# Designing a minibinder for shikimate kinase

The target was shikimate kinase from Geoalkalibacter subterraneus.

Target sequence: MSSTRRENLFLIGFMGAGKTTVGKVLAEKLGWCFMDLDQVIEQRSEKRISEIFAEQGERFFRDMESQVLSEVSTNAHTVVATGGGVIGREKNRHLMRNTGIVVFLDVPWKQLLERIEEGQGRPLAEGEDAMQRLTSLFEQRLPLYRMADLVIDCSGQSPQDLAEGIVSRLNETKLFLN

Starting binder sequence: MVSPEDIFKDPELSFMVMFLFEVSDVELSKELYEEFIERFLEIVKEYIEKGLSRRELFIKVLDLFIEIMEKAKKQ

Structure prediction before any mutation:
């Protein structure tokens, strides 16, 4: 028998977007399971994500990320919080689109910058060239996220409000999985 | 001495590095990643020894990251 189609929900977004917190609330509201892809990677490797980067490098991490995503995508009725870089590979994007509904938690660039600056006291605006380069990297990356089935503006909303809004959008767009 | 593990155990340094890799449009080969880490360690040692500000650290790391990304795109 063929596998089920689009029976999962994938949350994508940059680190700091609240994917795990929103994902847990969303799974509860849907009566679905919740999985955090980075936690599955850590459990499988018996290492923290930071340790994998330090010891084995980025490409090794991305390969493991893709493998775990492929395994998780065979589930049904699961809300999956993904890592911030998962969208970078075309095969990951195809897999998520074919096996679930992709939801982008779109945190405004200004809010992401504030999180980078929190360990500091001063904004990063002083170095115009460096800041312009960072903004350019972000802007080039953003379209990959905006290919999601749903784009959710995350400015100022609680995890509960965001999850409720996602459910409402699923019903309105008839993307809801039974 | 400062090691790659020490960098990734520091929450601010770890967040900085991993955020940059999230915004990257290219994956680094093992060789380029190792070059990035080696030169990043040099910047962290300078930060500690000379008392660079965290802003100076981030700008130097960002400049390095962009240079490494440009190398990766040529390959």
């Amino acid at each position: 028998m063929s596998s089920t189609r689009r029976e999962n929900l994938f949350l994508i977004g940059f680190m700091g977007a609240g994917k795990t917190t929103v994902g847990k609330v969303l799974a509860e509201k849907l009566g679905w399971c919740f999985m955090d892809l980075d936690q599955v990677i850590e459990q499988r490797s018996e290492k923290r994500i930071s340790e994998i980067f330090a010891e084995q490098g980025e490409r090794f991490f991305r390969d493991m990320e893709s493998q775990v995503l492929s395994e998780v995508s065979t589930n049904a009725h699961t809300v999956v919080a993904t890592g911030g870089g998962v969208i970078g590979r075309e095969k990951n994007r195809h897999l998520m689109r074919n096996t679930g509904i992709v939801v982008f938690l779109d945190v405004p660039w200004k809010q992401l910058l504030e999180r980078i600056e929190e360990g500091q006291g001063r904004p990063l605006a002083e170095g115009e060239d460096a800041m312009q380069r960072l903004t350019s990297l972000f802007e080039q990356r953003l379209p990959l996220y905006r290919m999601a089935d749903l784009v959710i503006d995350c400015s100022g909303q609680s995890p509960q409000d965001l999850a409720e809004g996602i459910v409402s959008r699923l019903n309105e767009t008839k993307l809801f999985l039974n | 001495m400062v090691s790659p593990e020490d960098i990734f155990k520091d929450p601010e340094l770890s967040f900085m590095v991993m955020f940059l890799f999230e915004v990257s449009d290219v994956e680094l080969s093992k060789e380029l990643y190792e070059e990035f880490i080696e030169r990043f360690l040099e910047i962290v040692k300078e930060y500690i020894e000379k008392g660079l500000s965290r802003r100076e650290l981030f700008i130097k790391v960002l400049d390095l990251f962009i240079e490494i990304m440009e190398k990766a795109k040529k390959q």

All structures, and all verdicts on whether a change helped, hurt or preserved binding, were computed rather than measured.

Trial 1. F8H+F19Y+Y33W+I66M was predicted to be unfavorable for binding. Binder H8 lost the phenylalanine's packing against target F53 and A54, while binder Y19 left target W109 for L112, L113 and F138. Binder W33 and M66 both added contacts. Putting more polar rings against hydrophobic surfaces may have outweighed those gains, though no single change could be blamed. The starting binder remained the working design.

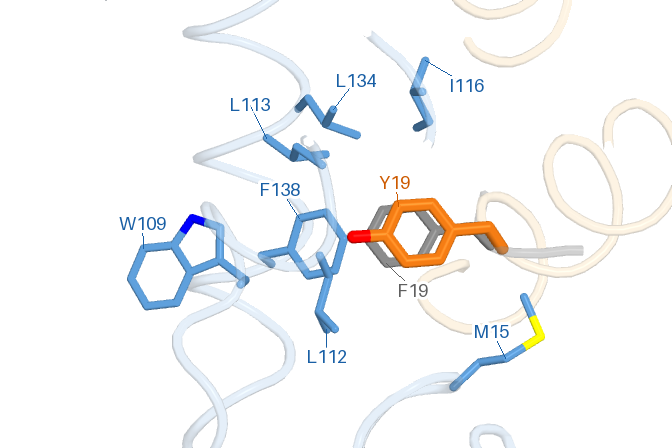
Binder F19Y, with the old side chain gray and the new one orange, among target residues in blue, including M15, W109, L113 and F138. Each close-up shows one of several predicted models, with close polar atoms joined by dashes; the discussion ignores those that don't recur across predictions.

Trial 2. The binder was altered by E22D, and its predicted grip stayed as it was. In the binder's second helix, E22 had hydrogen-bonded to the backbone of target M15. The shorter aspartate instead bonded to the backbone of target G85 and formed a salt bridge with R62. One polar arrangement apparently replaced another of similar worth, and the change was not kept.

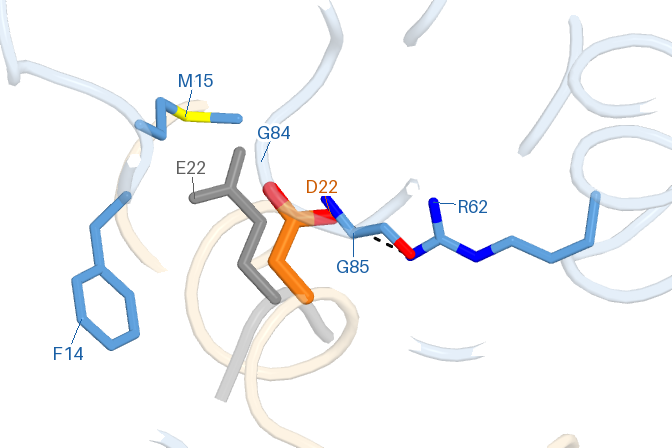
Binder E22D beside target M15, R62, G84 and G85.

Trial 3. Predicted binding with E70D held. Binder E70 had no lasting partner, whereas D70 formed a salt bridge with target R133. Charge pairs often yield little because both partners must give up favorable interactions with water, which may have applied here. The working design kept E70.

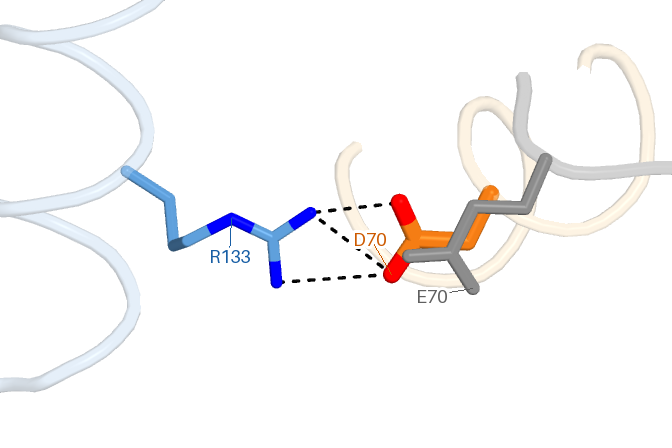
Binder E70D with target R133.

Trial 4. Carrying M18R, the binder was essentially unchanged in predicted binding. The arginine preserved the methionine's packing against target M15 and F53, reached I49 and paired with D38. Elsewhere, binder F21 lost contact with target F53, and binder E27 lost its salt bridge to target R59. The gains and losses may have cancelled, and the change was not adopted.

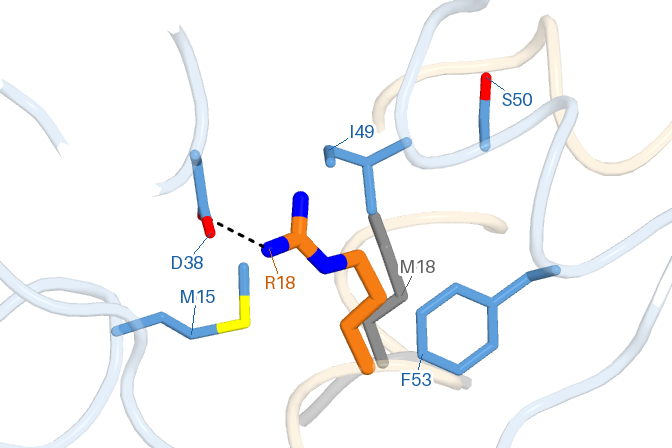
Binder M18R among target M15, D38, I49 and F53.

Trial 5. Computed affinity after F15V+F19M+R55Y+I66S stood about level with that of the working design. The smaller binder residues V15 and S66 only grazed the target, and Y55 gave up the arginine's salt bridge to target E126. Binder M19, however, still lay against target M15 and W109, and binder E12 found partners in target Q120 and R122, perhaps compensating. None of the changes was kept.

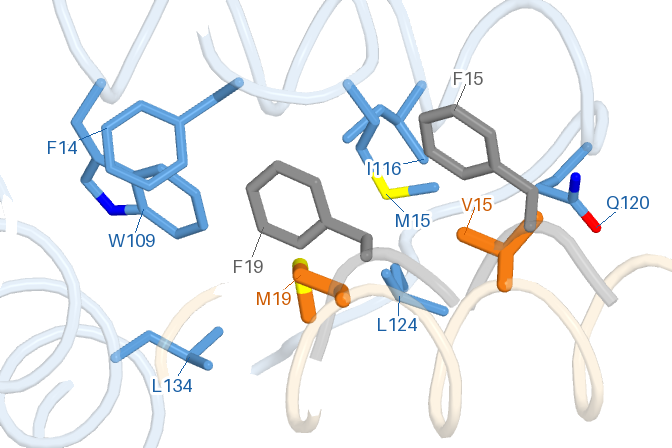
Binder F15V+F19M near target M15, W109, I116 and L124.

Trial 6. E5L+E12L+I59V+M69I had no appreciable predicted effect on binding. Leucine at binder position 5 removed a negative charge near target E55 and packed against E51 and E55. Binder I69 lost the methionine's contact with target L137, and binder L12 and V59 made no sustained contact. Relief of repulsion may have balanced lost packing, and the working design stayed the same.

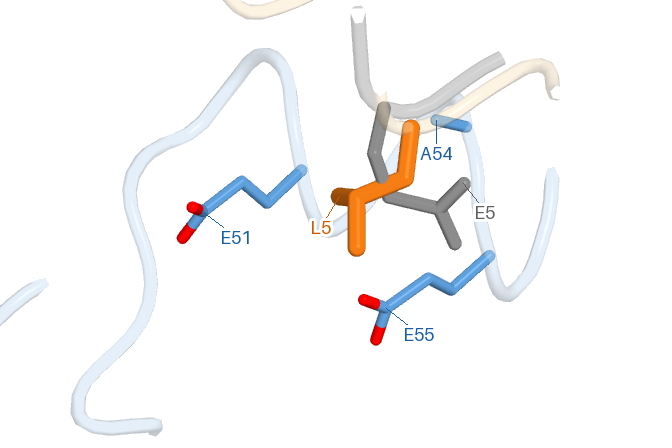
Binder E5L beside target E51, A54 and E55.

Trial 7. The binder was altered by F19I+E27W+R55H+I66Q, and its predicted grip was greatly loosened. Binder W27 could not reproduce the glutamate's salt bridges to target R59 and R89. Binder H55 lost the arginine's bonds to target P123 and E126, and binder I19 no longer reached target W109 or I116. The whole binder shifted, plausibly because several anchors weakened together, although their separate costs were unknown. The set was discarded.

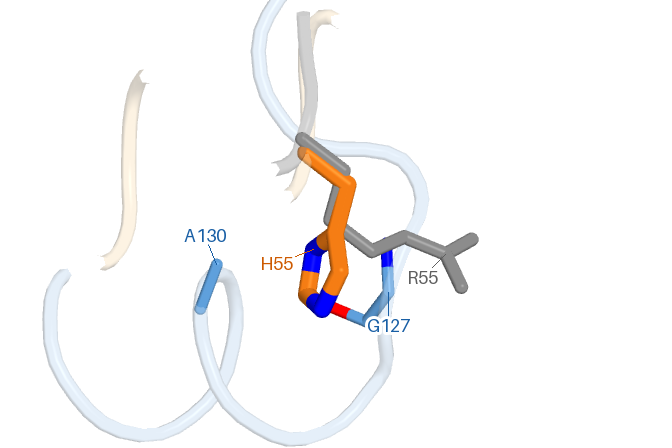
Binder R55H near target G127 and A130, with the old binder superimposed on the new pose.

Trial 8. Predicted binding with P4V+F15Y+E22D+I66L improved. Binder V4 settled against target A54, which the proline had only brushed. Binder Y15 added contact with target I116, and binder L66 with target A130, while binder D22 again engaged target R62 and G85. Since E22D alone had been neutral, the benefit probably came from the added packing or from the combination. This became the working design, with all four changes carried forward.

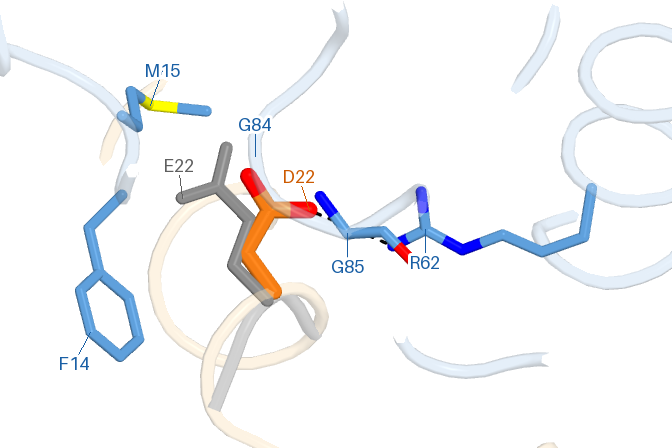
Binder E22D with target F14, M15, R62, G84 and G85.

Trial 9. Carrying D25Y, the binder roughly matched the working design in predicted binding. This loop position had scarcely met the target, but tyrosine spread across target G85, I87, G88, R141 and L144 and hydrogen-bonded to Y145. Meanwhile, binder D22 lost its hydrogen bonds to target G85 and R141. The new surface seemed to come at a neighbor's expense, and D25 stayed.

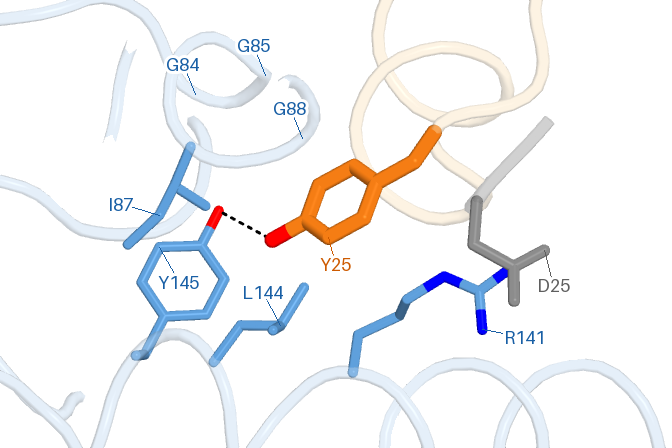
Binder D25Y among target G85, I87, R141, L144 and Y145.

Trial 10. Modelled affinity after F58V stood about level with that of the working design. In the binder's fourth helix, valine retained contact with target I116 but not M131 or L134. Binder L20 picked up target L134 and binder F19 reached target L112, so nearby hydrophobic residues may have covered for the missing ring. The change was not retained.

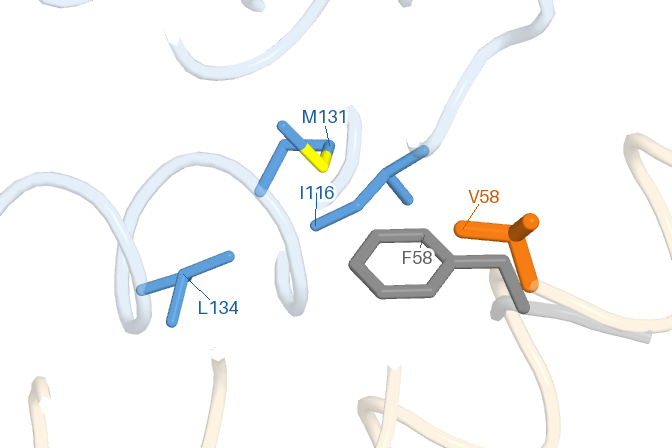
Binder F58V facing target I116, M131 and L134.

Trial 11. R54K was predicted to have little effect on binding. Lysine in the binder's fourth helix rested against target E118, as arginine had. Both side chains are long and positively charged, which probably made them interchangeable here. The working design kept R54.

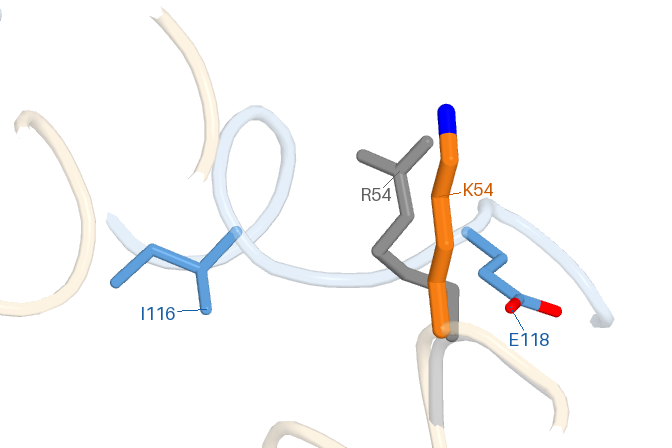
Binder R54K near target I116 and E118.

Trial 12. The binder was altered by M18R, and its predicted grip tightened. The methionine had packed against target I49, S50 and F53. The arginine lay against target M15, F53 and F61 and formed a salt bridge with D38, despite approaching the positive R62. That bridge had also appeared in trial 4 without benefit, so context mattered. Possibly binder D22, now paired with target R62, eased the repulsion and let arginine settle beside target F61. R18 joined the working design.

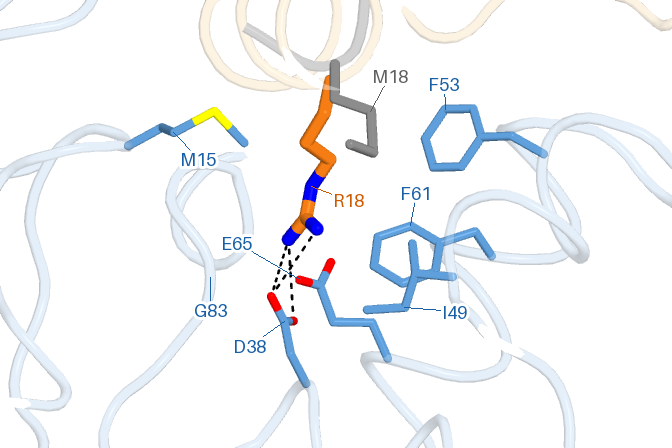
Binder M18R among target M15, D38, F53 and F61.

Trial 13. Predicted binding with R54K held. In this working design, binder R54 hydrogen-bonded to the backbone of target E118, whereas lysine merely skimmed target Q120. As in trial 11, the exchange was tolerated, suggesting that this hydrogen bond contributed little. It was not carried forward.

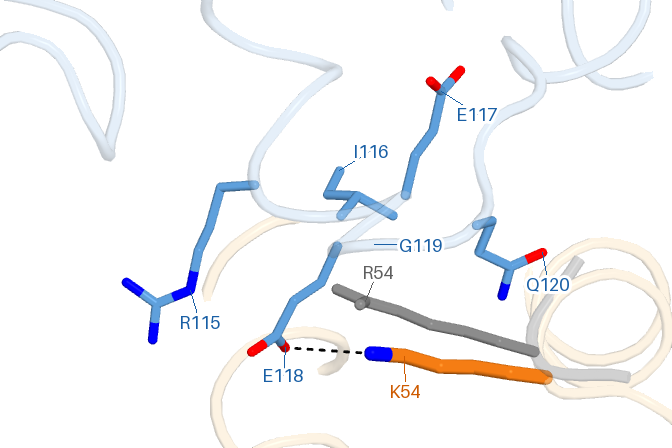
Binder R54K alongside target residues R115 through Q120.

Trial 14. Carrying F21K, the binder was impaired in predicted binding relative to the working design. Lysine in the second helix still touched target F53 and E58, and even formed a salt bridge with E58. However, the backbone hydrogen bond from this position to target R62 disappeared, and binder V4 and F8 lost contacts around target S50, F53 and A54. A flexible, charged chain probably supported this region less well than an aromatic ring. F21 was retained.

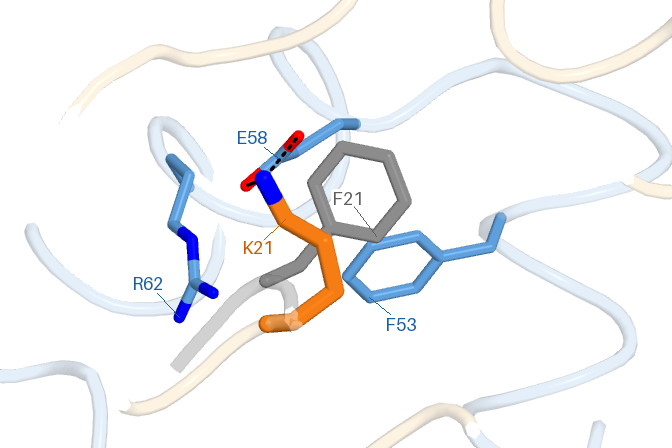
Binder F21K with target F53, E58 and R62.

Trial 15. Computed affinity after S14D+F19V+S29N+L66E stood below that of the working design. Binder V19 touched target F138 but gave up M15, W109 and I116. Binder E66 traded packing against target R133 for a salt bridge, while binder positions 14 and 29 remained marginal. The lost ring at position 19 was a plausible cause, though it was not tested alone. The changes were dropped.

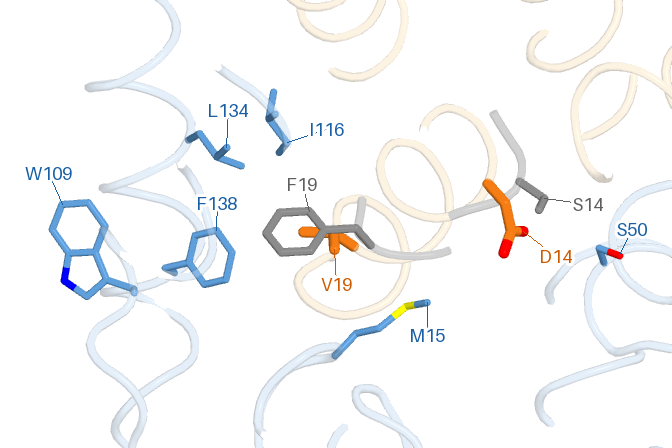
Binder S14D+F19V with target M15, S50, W109, I116 and F138.

Trial 16. E34K was predicted to be about neutral for binding. Neither side chain at this position in the binder's third helix made lasting contact with the target, which likely explained why even a charge reversal mattered so little. The working design was left as it was.

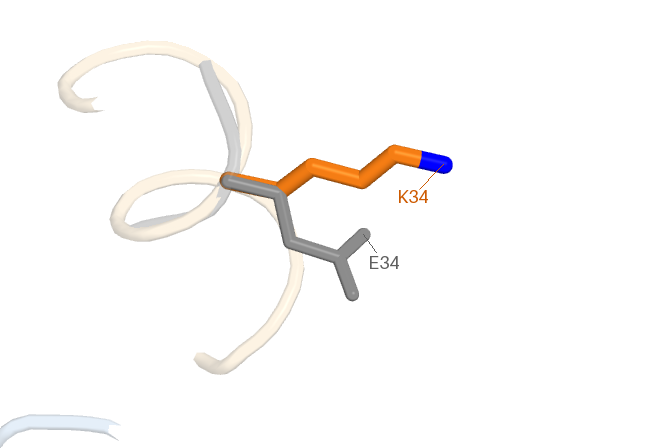
Binder E34K, with no target residue near enough to be shown.

Trial 17. The binder was altered by R54H, and its predicted grip stayed much the same. Histidine lost the hydrogen bond to target E118 and only brushed that residue, while binder R55 lost its salt bridge to target E128. As with lysine, the result suggested that little depended on the side chain at binder position 54. The change was not kept.

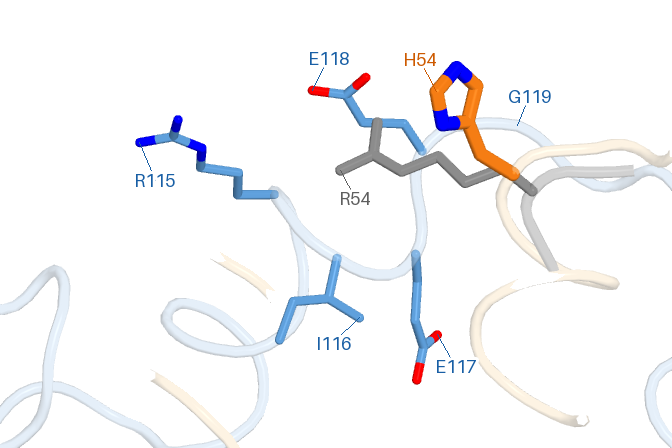
Binder R54H alongside target residues R115 through G119.

The best design overall was the one from trial 12. It carried P4V+F15Y+M18R+E22D+I66L, had a confidently modelled interface and was predicted to bind far better than the starting binder.

Final binder sequence: MVSVEDIFKDPELSYMVRFLFDVSDVELSKELYEEFIERFLEIVKEYIEKGLSRRELFIKVLDLFLEIMEKAKKQ

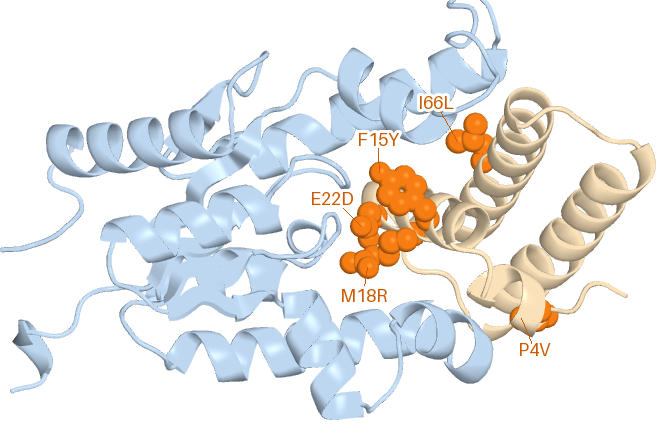
The whole final complex, with the target pale blue, the binder pale orange and the side chains that differ from the start as orange spheres.

The predictions favored a binder whose second helix combined hydrophobic packing with well-placed charges. Aromatic binder residues Y15 and F19 covered target M15 and I116, with F19 also reaching W109, and binder F21 lay against target F53. A long positive side chain at binder position 18 paired with target D38, and a short acidic one at position 22 met target R62 and the backbone of G84 and G85. Neither charge change helped alone in the starting binder, so they were best regarded as parts of a set with V4, Y15 and L66.

Around that helix, the favored design placed binder V4, F8 and Y33 against the region of target F53 and A54, and an acidic binder E27 beside target R89. Hydrophobic binder residues F58, L62, L66 and M69 followed the target helix from A130 to L137. Binder positions 25, 34, 54, 58 and 70 tolerated the replacements tried, without gain. The predictions argued against replacing the binder's F21 ring with lysine. Less certainly, because the changes came in groups, they also disfavored valine or isoleucine at binder position 19, histidine at position 8, and removing the charges of binder E27 and R55 together. An added salt bridge or a broader contact was not enough by itself, and gains were most plausible when the neighboring anchors stayed in place.